Side-chain swaps in a nanobody against a transposon-transfer assisting protein

The target was a transposon-transfer assisting protein from Bacillota, or possibly one domain of it. The site was a mostly helical surface, with a patch of hydrophobic side chains bordered by polar and acidic ones.

Target sequence: MMEFTHDEKILILIYQTGTRKDLIETLEQMKAQLDYDETELKEMSESLLLKLNRMSDKEFDGLCFYPDI

Starting nanobody (VHH) sequence: QVQLQESGGGLVQAGGSLRLSCAASGSFDSIRRMGWYRQAPGKLRELVAAILDVGIPLYADSVKGRFTISRDNAKNTVYLQMNSLKAEDTAVYYCNAFIREGSRYSEYWGQGTQVTVSS

Predicted complex (target, then binder):
Amino acid sequence: MMEFTHDEKILILIYQTGTRKDLIETLEQMKAQLDYDETELKEMSESLLLKLNRMSDKEFDGLCFYPDI
Amino acid sequence: QVQLQESGGGLVQAGGSLRLSCAASGSFDSIRRMGWYRQAPGKLRELVAAILDVGIPLYADSVKGRFTISRDNAKNTVYLQMNSLKAEDTAVYYCNAFIREGSRYSEYWGQGTQVTVSS
């Protein structure tokens, strides 16, 4: 079972634009723009990307990331 | 800490326009996402529009083509231009932001601003 940390859930909420592949692409764009001193964000992003790449689109679409209510 | 201040709501006739503003103030490193949610009486809060730090705008299907989100990074302010307003756009509009504070990300909400569209 794939589990996300609190910080990883926040990254998903921030950068999700549609599909799993869209989220992966957006996270890679963000990671490429990180400053040298943003090592924690880089590590969290890499951890999240590994999890996203290992899950299917069906598993991703089953996650509940609609409006924060 | 961070505060979000909305402005620009009000009463407008159907077909009209409004421009909402939300300014972030306080001590923080960067804004990763900033945008607007809305909630009408008896309904769930829903995304209206957001803009990401990587420049990608997001819109709910119900507002695409009518609403435009933009951001002034120097002022830490997001704007929502709302054109061709309909009665169904009537709601309280809440500013929302995800902001970096050191190694942590925090979600912030404004107090909300009423938008009322009359026929």
């Amino acid at each position: 079972m794939m589990e996300f940390t609190h910080d990883e859930k926040i990254l998903i909420l921030i950068y999700q634009t549609g599909t799993r592949k869209d989220l992966i692409e957006t996270l890679e764009q963000m990671k490429a723009q990180l400053d040298y001193d943003e090592t924690e964000l880089k590590e969290m992003s890499e951890s999240l990307l590994l999890k996203l790449n290992r899950m299917s689109d069906k598993e991703f679409d089953g996650l509940c990331f609609y409006p924060d209510i | 800490q961070v505060q979000l201040q909305e402005s620009g709501g009000g009463l407008v006739q159907a077909g009209g326009s409004l421009r909402l503003s939300c300014a972030a103030s306080g001590s923080f490193d960067s804004i990763r996402r900033m945008g607007w949610y809305r909630q009408a009486p008896g309904k769930l809060r829903e995304l209206v529009a957001a803009i990401l730090d990587v420049g990608i705008p997001l819109y709910a299907d119900s507002v695409k083509g009518r609403f435009t989100i933009s951001r002034d990074n120097a002022k830490n302010t997001v704007y929502l231009q709302m054109n061709s307003l309909k009665a169904e756009d009537t709601a309280v509009y809440y500013c929302n932001a995800f902001i970096r504070e050191g190694s942590r990300y925090s979600e912030y909400w404004g107090q909300g601003t009423q938008v009322t569209v009359s026929s």

Residues were numbered sequentially along each chain, without an antibody numbering scheme. The nanobody's CDR1 loop lay against target Leu13 and Ile14, CDR2 reached target Tyr15, Thr17, Gln29 and Met30, and CDR3 covered target Ile10, Ile14 and Leu41. All structures and binding changes came from a computer model and its judgment of the interface, with nothing measured at the bench. Each mutant was built on the running best, initially the starting design, and compared with it.

The first mutant was R33F. In CDR1, Arg33 had rested against target Ile14 and hydrogen-bonded to the backbone of target Leu13 and Ile14. The swap was predicted to diminish binding, and the model could no longer place the nanobody with confidence. A phenyl ring cannot donate hydrogen bonds, so the swap probably cut an anchor to the target backbone.

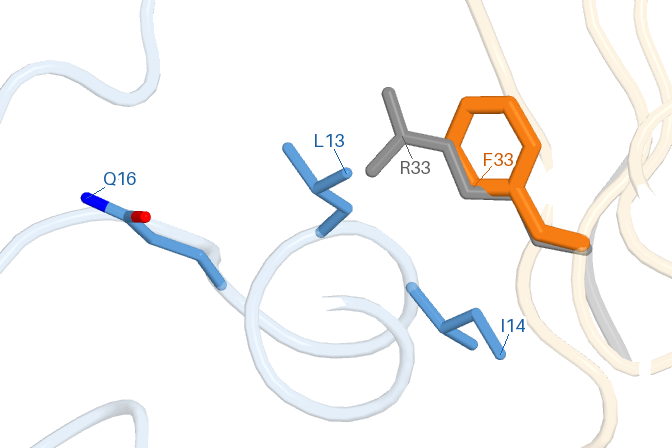
R33F is laid onto the earlier design's pose, with the old side chain in gray, the new one in orange, and target Leu13, Ile14 and Gln16 in blue. Throughout, dashed lines are the polar contacts of just the one model drawn; the text follows the consensus of the predictions, so the two can differ.

D53M/L58S changed two CDR2 residues. Asp53 had lain against target Tyr15 and hydrogen-bonded to it, while Leu58 had touched target Thr17. The calculation disfavored the pair and gave no reliable binding geometry. Methionine would be a poor substitute for a carboxylate as the partner of a tyrosine hydroxyl, but the effects of the two swaps could not be separated.

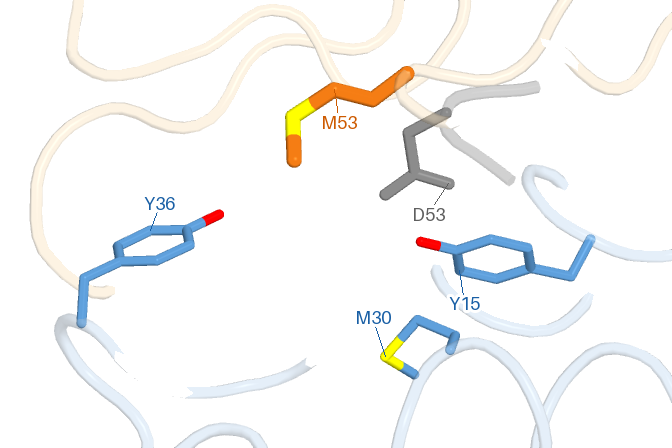
D53M is shown with target Tyr15, Met30 and Tyr36.

R33H/F98M replaced Arg33, with its bonds to the target backbone, and Phe98 of CDR3, which had covered target Ile10, Leu13 and Ile14. By the model, this mutant was less likely to bind. Its placement was uncertain. Histidine lacks the reach of arginine and methionine lacks a broad aromatic face, so either swap could have contributed.

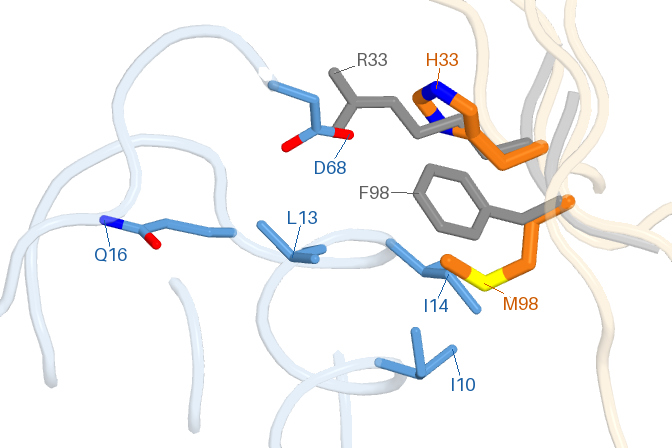
R33H/F98M is laid onto the earlier design's pose beside target Ile10, Leu13, Ile14, Gln16 and Asp68.

P57L/L58D altered neighbors in CDR2, where Pro57 had made no steady contact and Leu58 had touched target Thr17. The pair was expected to enhance affinity and became the running best. Leu57 likewise had no consistent partner, Asp58 still touched target Thr17, and binder Arg33 lost its bond to the backbone of target Leu13. These contacts did not explain the gain. Removing proline may have relaxed the loop, although neither swap was tested alone.

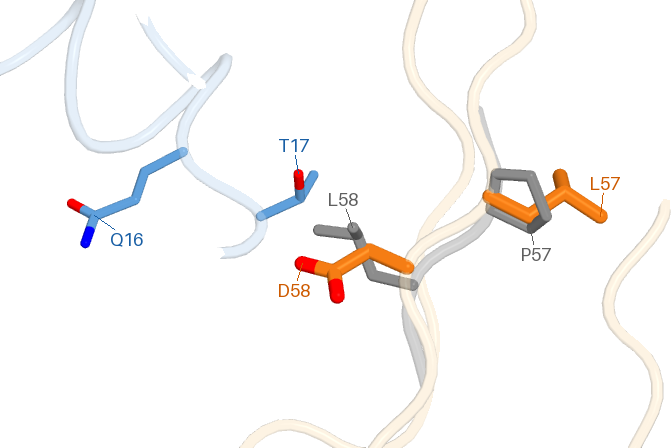
P57L/L58D is shown with target Gln16 and Thr17.

R33W returned to Arg33, which now lay against target Ile14 and bonded to its backbone. The swap was predicted to be strongly deleterious. No dependable pose emerged. Tryptophan has a hydrogen-bond donor, but it is fixed in a bulky ring that probably could not reach the backbone as flexible arginine did.

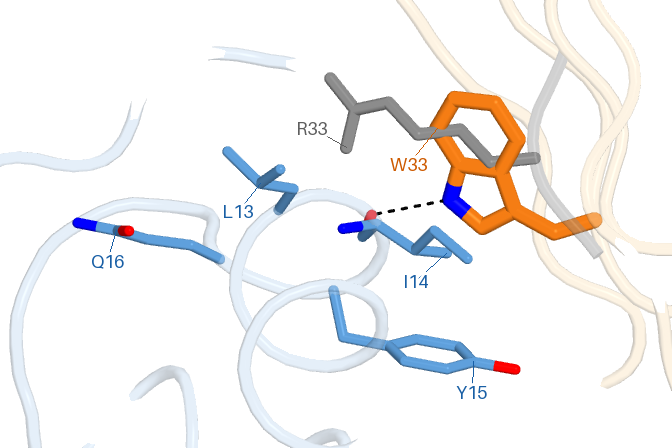
R33W is shown with target Leu13, Ile14, Tyr15 and Gln16.

In I56Y/S103T, the outgoing residues were Ile56 of CDR2, which had pressed against target Thr26, and Ser103 of CDR3, which had grazed target Glu40. This combination was expected to reduce affinity. Tyr56 touched target Glu25, Thr26 and Gln29 and hydrogen-bonded to Glu25 and Gln29, while Thr103 still only brushed target Glu40. Extra contacts thus did not guarantee a better design. Fitting in the large ring may have carried a cost, though the threonine could not be ruled out.

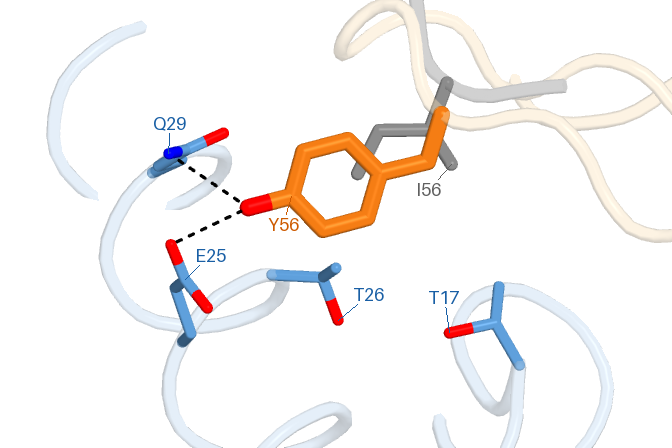
I56Y is shown with target Thr17, Glu25, Thr26 and Gln29.

R33I put a branched hydrocarbon in place of the arginine that held target Ile14 and its backbone. The calculation heavily disfavored it, and the model found no convincing way to seat the nanobody. As with the aromatic replacements, hydrophobic bulk apparently could not stand in for a long side chain tipped with hydrogen-bond donors.

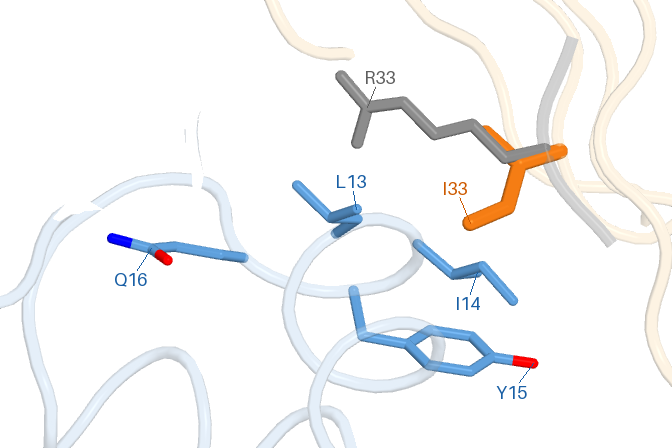
R33I is laid onto the earlier design's pose beside target Leu13, Ile14, Tyr15 and Gln16.

S103D changed only the CDR3 serine that had skimmed target Glu40. It was predicted to be neutral and was not kept. Asp103 brought a negative charge close to that glutamate with no evident penalty, perhaps because water screened the repulsion at the rim of the interface.

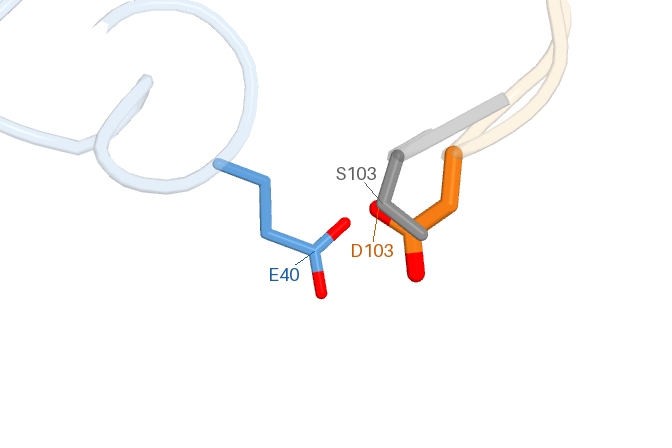
S103D is shown with target Glu40.

I56T replaced the isoleucine on target Thr26 with a smaller, polar residue. The model found this mutant about as likely to bind as the running best, which stayed in place. Thr56 lightly touched target Thr17, Thr26 and Gln29, and binder Tyr105 gained contact with target Ile14. Close packing at position 56 therefore seemed dispensable.

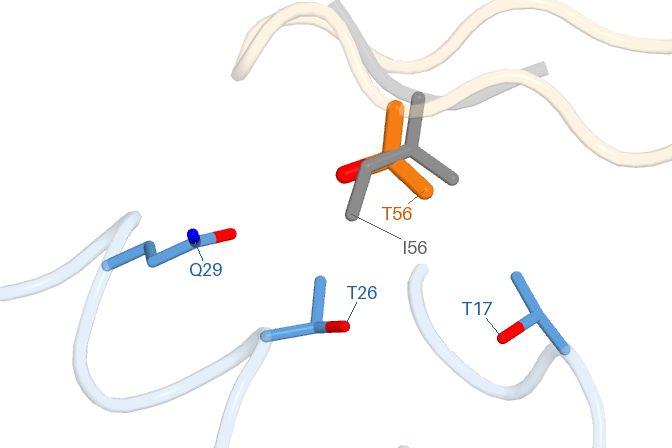
I56T is shown with target Thr17, Thr26 and Gln29.

Y105F removed the hydroxyl from Tyr105 of CDR3, which in the running best had leaned on target Leu41. The swap was predicted to boost binding greatly and was carried forward. Phe105 nestled among target Ile10, Leu11, Ile14 and Leu41. Burying a hydroxyl without a hydrogen-bond partner is costly, so removing it probably let the ring settle more fully into this hydrophobic patch.

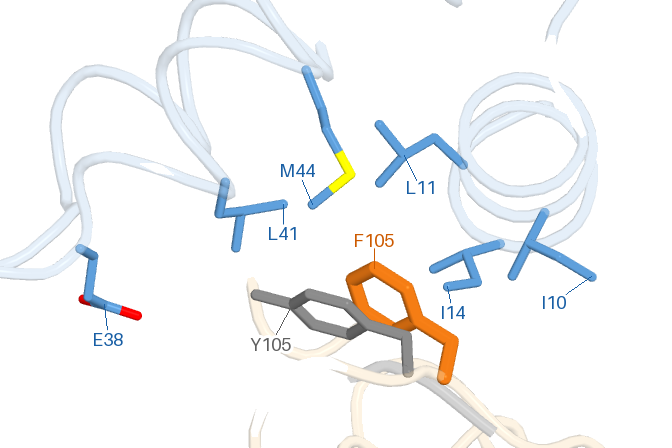
Y105F is shown with target Ile10, Leu11, Ile14, Glu38, Leu41 and Met44.

L52G removed the side chain of Leu52 in CDR2, which had lain against target Tyr15. A large reduction in affinity was expected. Gly52 made no lasting contact. Binder Ile56 picked up target Ile14 and Tyr15, the salt bridge to target Glu38 passed from binder Arg32 to Arg100, and the backbone of binder Val54 lost a hydrogen bond to target Gln29. The gap, together with the flexibility of glycine, probably unsettled the surrounding interface.

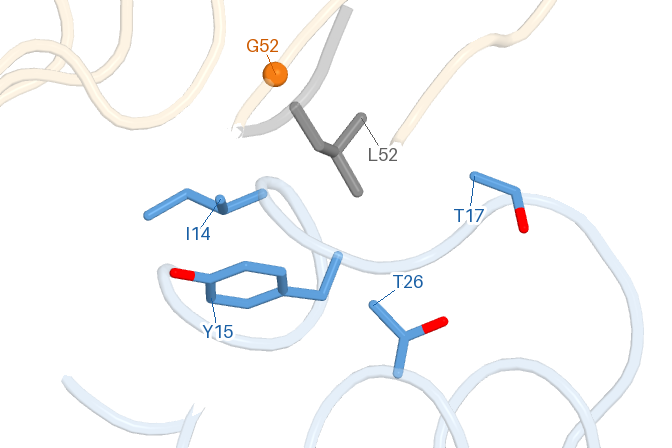
L52G is shown with target Ile14, Tyr15, Thr17 and Thr26.

S30G changed Ser30, a CDR1 residue with no regular target partner. This mutant was less likely to bind, by the model. Gly30 had no partner either, and binder Arg100 gained a salt bridge to target Glu38, so the contacts did not account for the result. A floppier CDR1 was one possible cause.

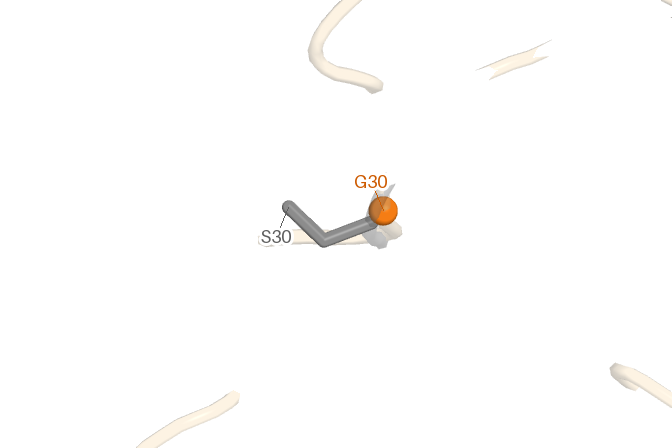
S30G is shown with no target residue close enough to be drawn.

I56V trimmed one carbon from Ile56, which still sat against target Thr26. The calculation favored the swap, and the mutant became the running best. Val56 made only glancing contact with target Thr17, Thr26 and Gln29. Threonine had done the same without a predicted gain, although before Y105F was present, so the contacts left the difference unexplained. A side chain both small and nonpolar may have suited this spot.

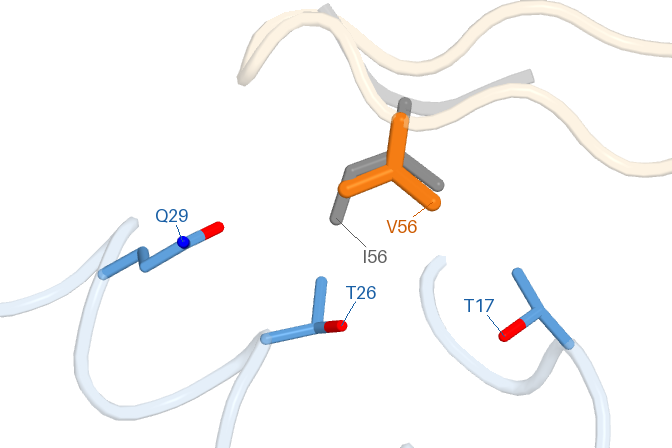
I56V is shown with target Thr17, Thr26 and Gln29.

R32K exchanged one positive residue for another in CDR1, where Arg32 now touched target Ile14 and hydrogen-bonded to target Tyr15. Affinity was expected to stay about the same, and arginine was retained. Lys32 kept the contact with target Ile14 but lacked the hydrogen bond, which suggested that this bond contributed little.

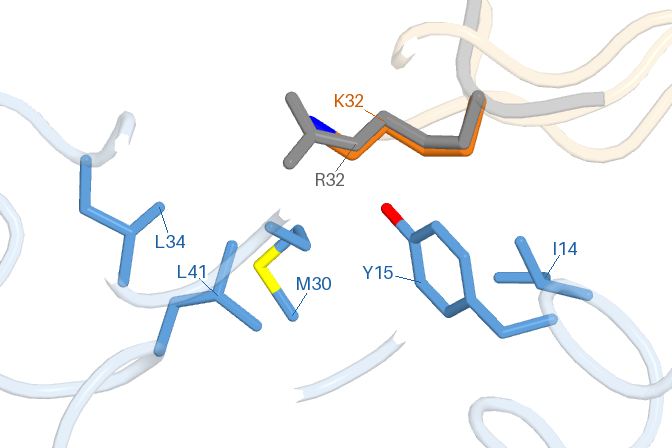
R32K is shown with target Ile14, Tyr15, Met30, Leu34 and Leu41.

D58N/F98V altered Asp58, which had touched target Thr17, and Phe98, which had spanned target Ile10, Leu13 and Ile14. Together the swaps were predicted to be deleterious. Asn58 stayed on target Thr17, whereas Val98 touched target Ile14 and Ile69, and binder Glu107 also met Ile69. Binder Arg32 came off target Ile14, and binder Arg33 lost its bonds to the backbone of target Ile14 and Gln16. Loss of the large ring plausibly shifted the interface, but neither swap was isolated.

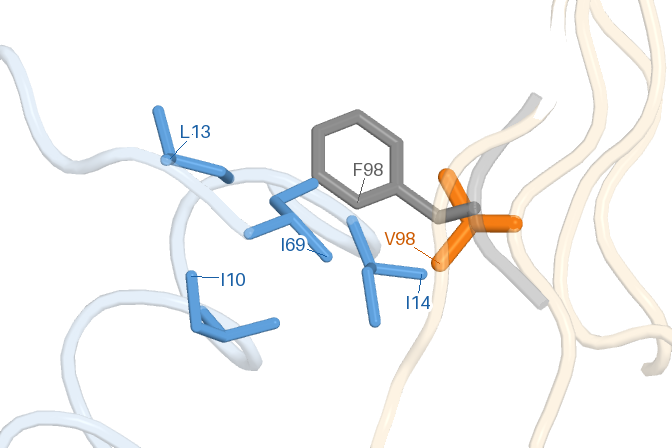
F98V is shown with target Ile10, Leu13, Ile14 and Ile69.

R100Q took the charge from Arg100 of CDR3, which by then formed a salt bridge with target Glu40. The swap was predicted to diminish binding. Gln100 had no stable contact, binder Phe98 lost target Ile10, and binder Phe105 lost target Leu11. The salt bridge may have helped hold CDR3 so that both rings stayed seated.

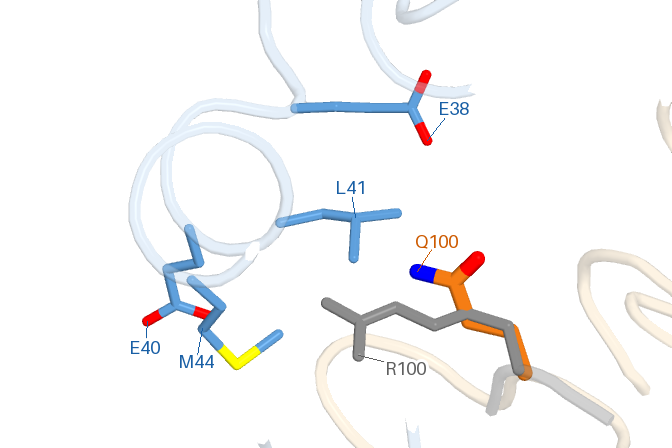
R100Q is shown with target Glu38, Glu40, Leu41 and Met44.

The best design overall carried I56V/P57L/L58D/Y105F. By the model it was far more likely to bind than the starting nanobody, and its interface was predicted with confidence.

Final sequence: QVQLQESGGGLVQAGGSLRLSCAASGSFDSIRRMGWYRQAPGKLRELVAAILDVGVLDYADSVKGRFTISRDNAKNTVYLQMNSLKAEDTAVYYCNAFIREGSRFSEYWGQGTQVTVSS

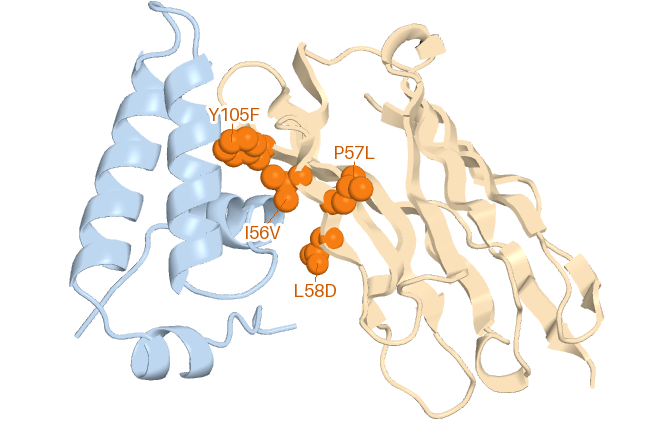
The whole final complex is shown with the target in pale blue, the binder in pale orange, and the side chains that differ from the start as orange spheres.

Against this target, the predictions favored a binder that covered the hydrophobic patch of target Ile10, Leu11, Leu13, Ile14 and Leu41 with nonpolar rings. Phenylalanine at binder position 105 gave the clearest gain, and Phe98 appeared useful too, though it was only replaced in double mutants. Around that core, the calculation preferred Arg33 for bonding to the target backbone, Leu52 against target Tyr15, and positively charged Arg100 facing target Glu40. Binder Asp53, which bonded to target Tyr15, and the Leu57/Asp58 pair were supported only by combined swaps.

At binder position 56 the predictions favored compact valine, and they tolerated lysine at 32 and aspartate at 103. They argued against aromatic or branched hydrophobic residues at 33, glycine at 30 or 52, uncharged glutamine at 100, and a hydroxyl on the ring at 105.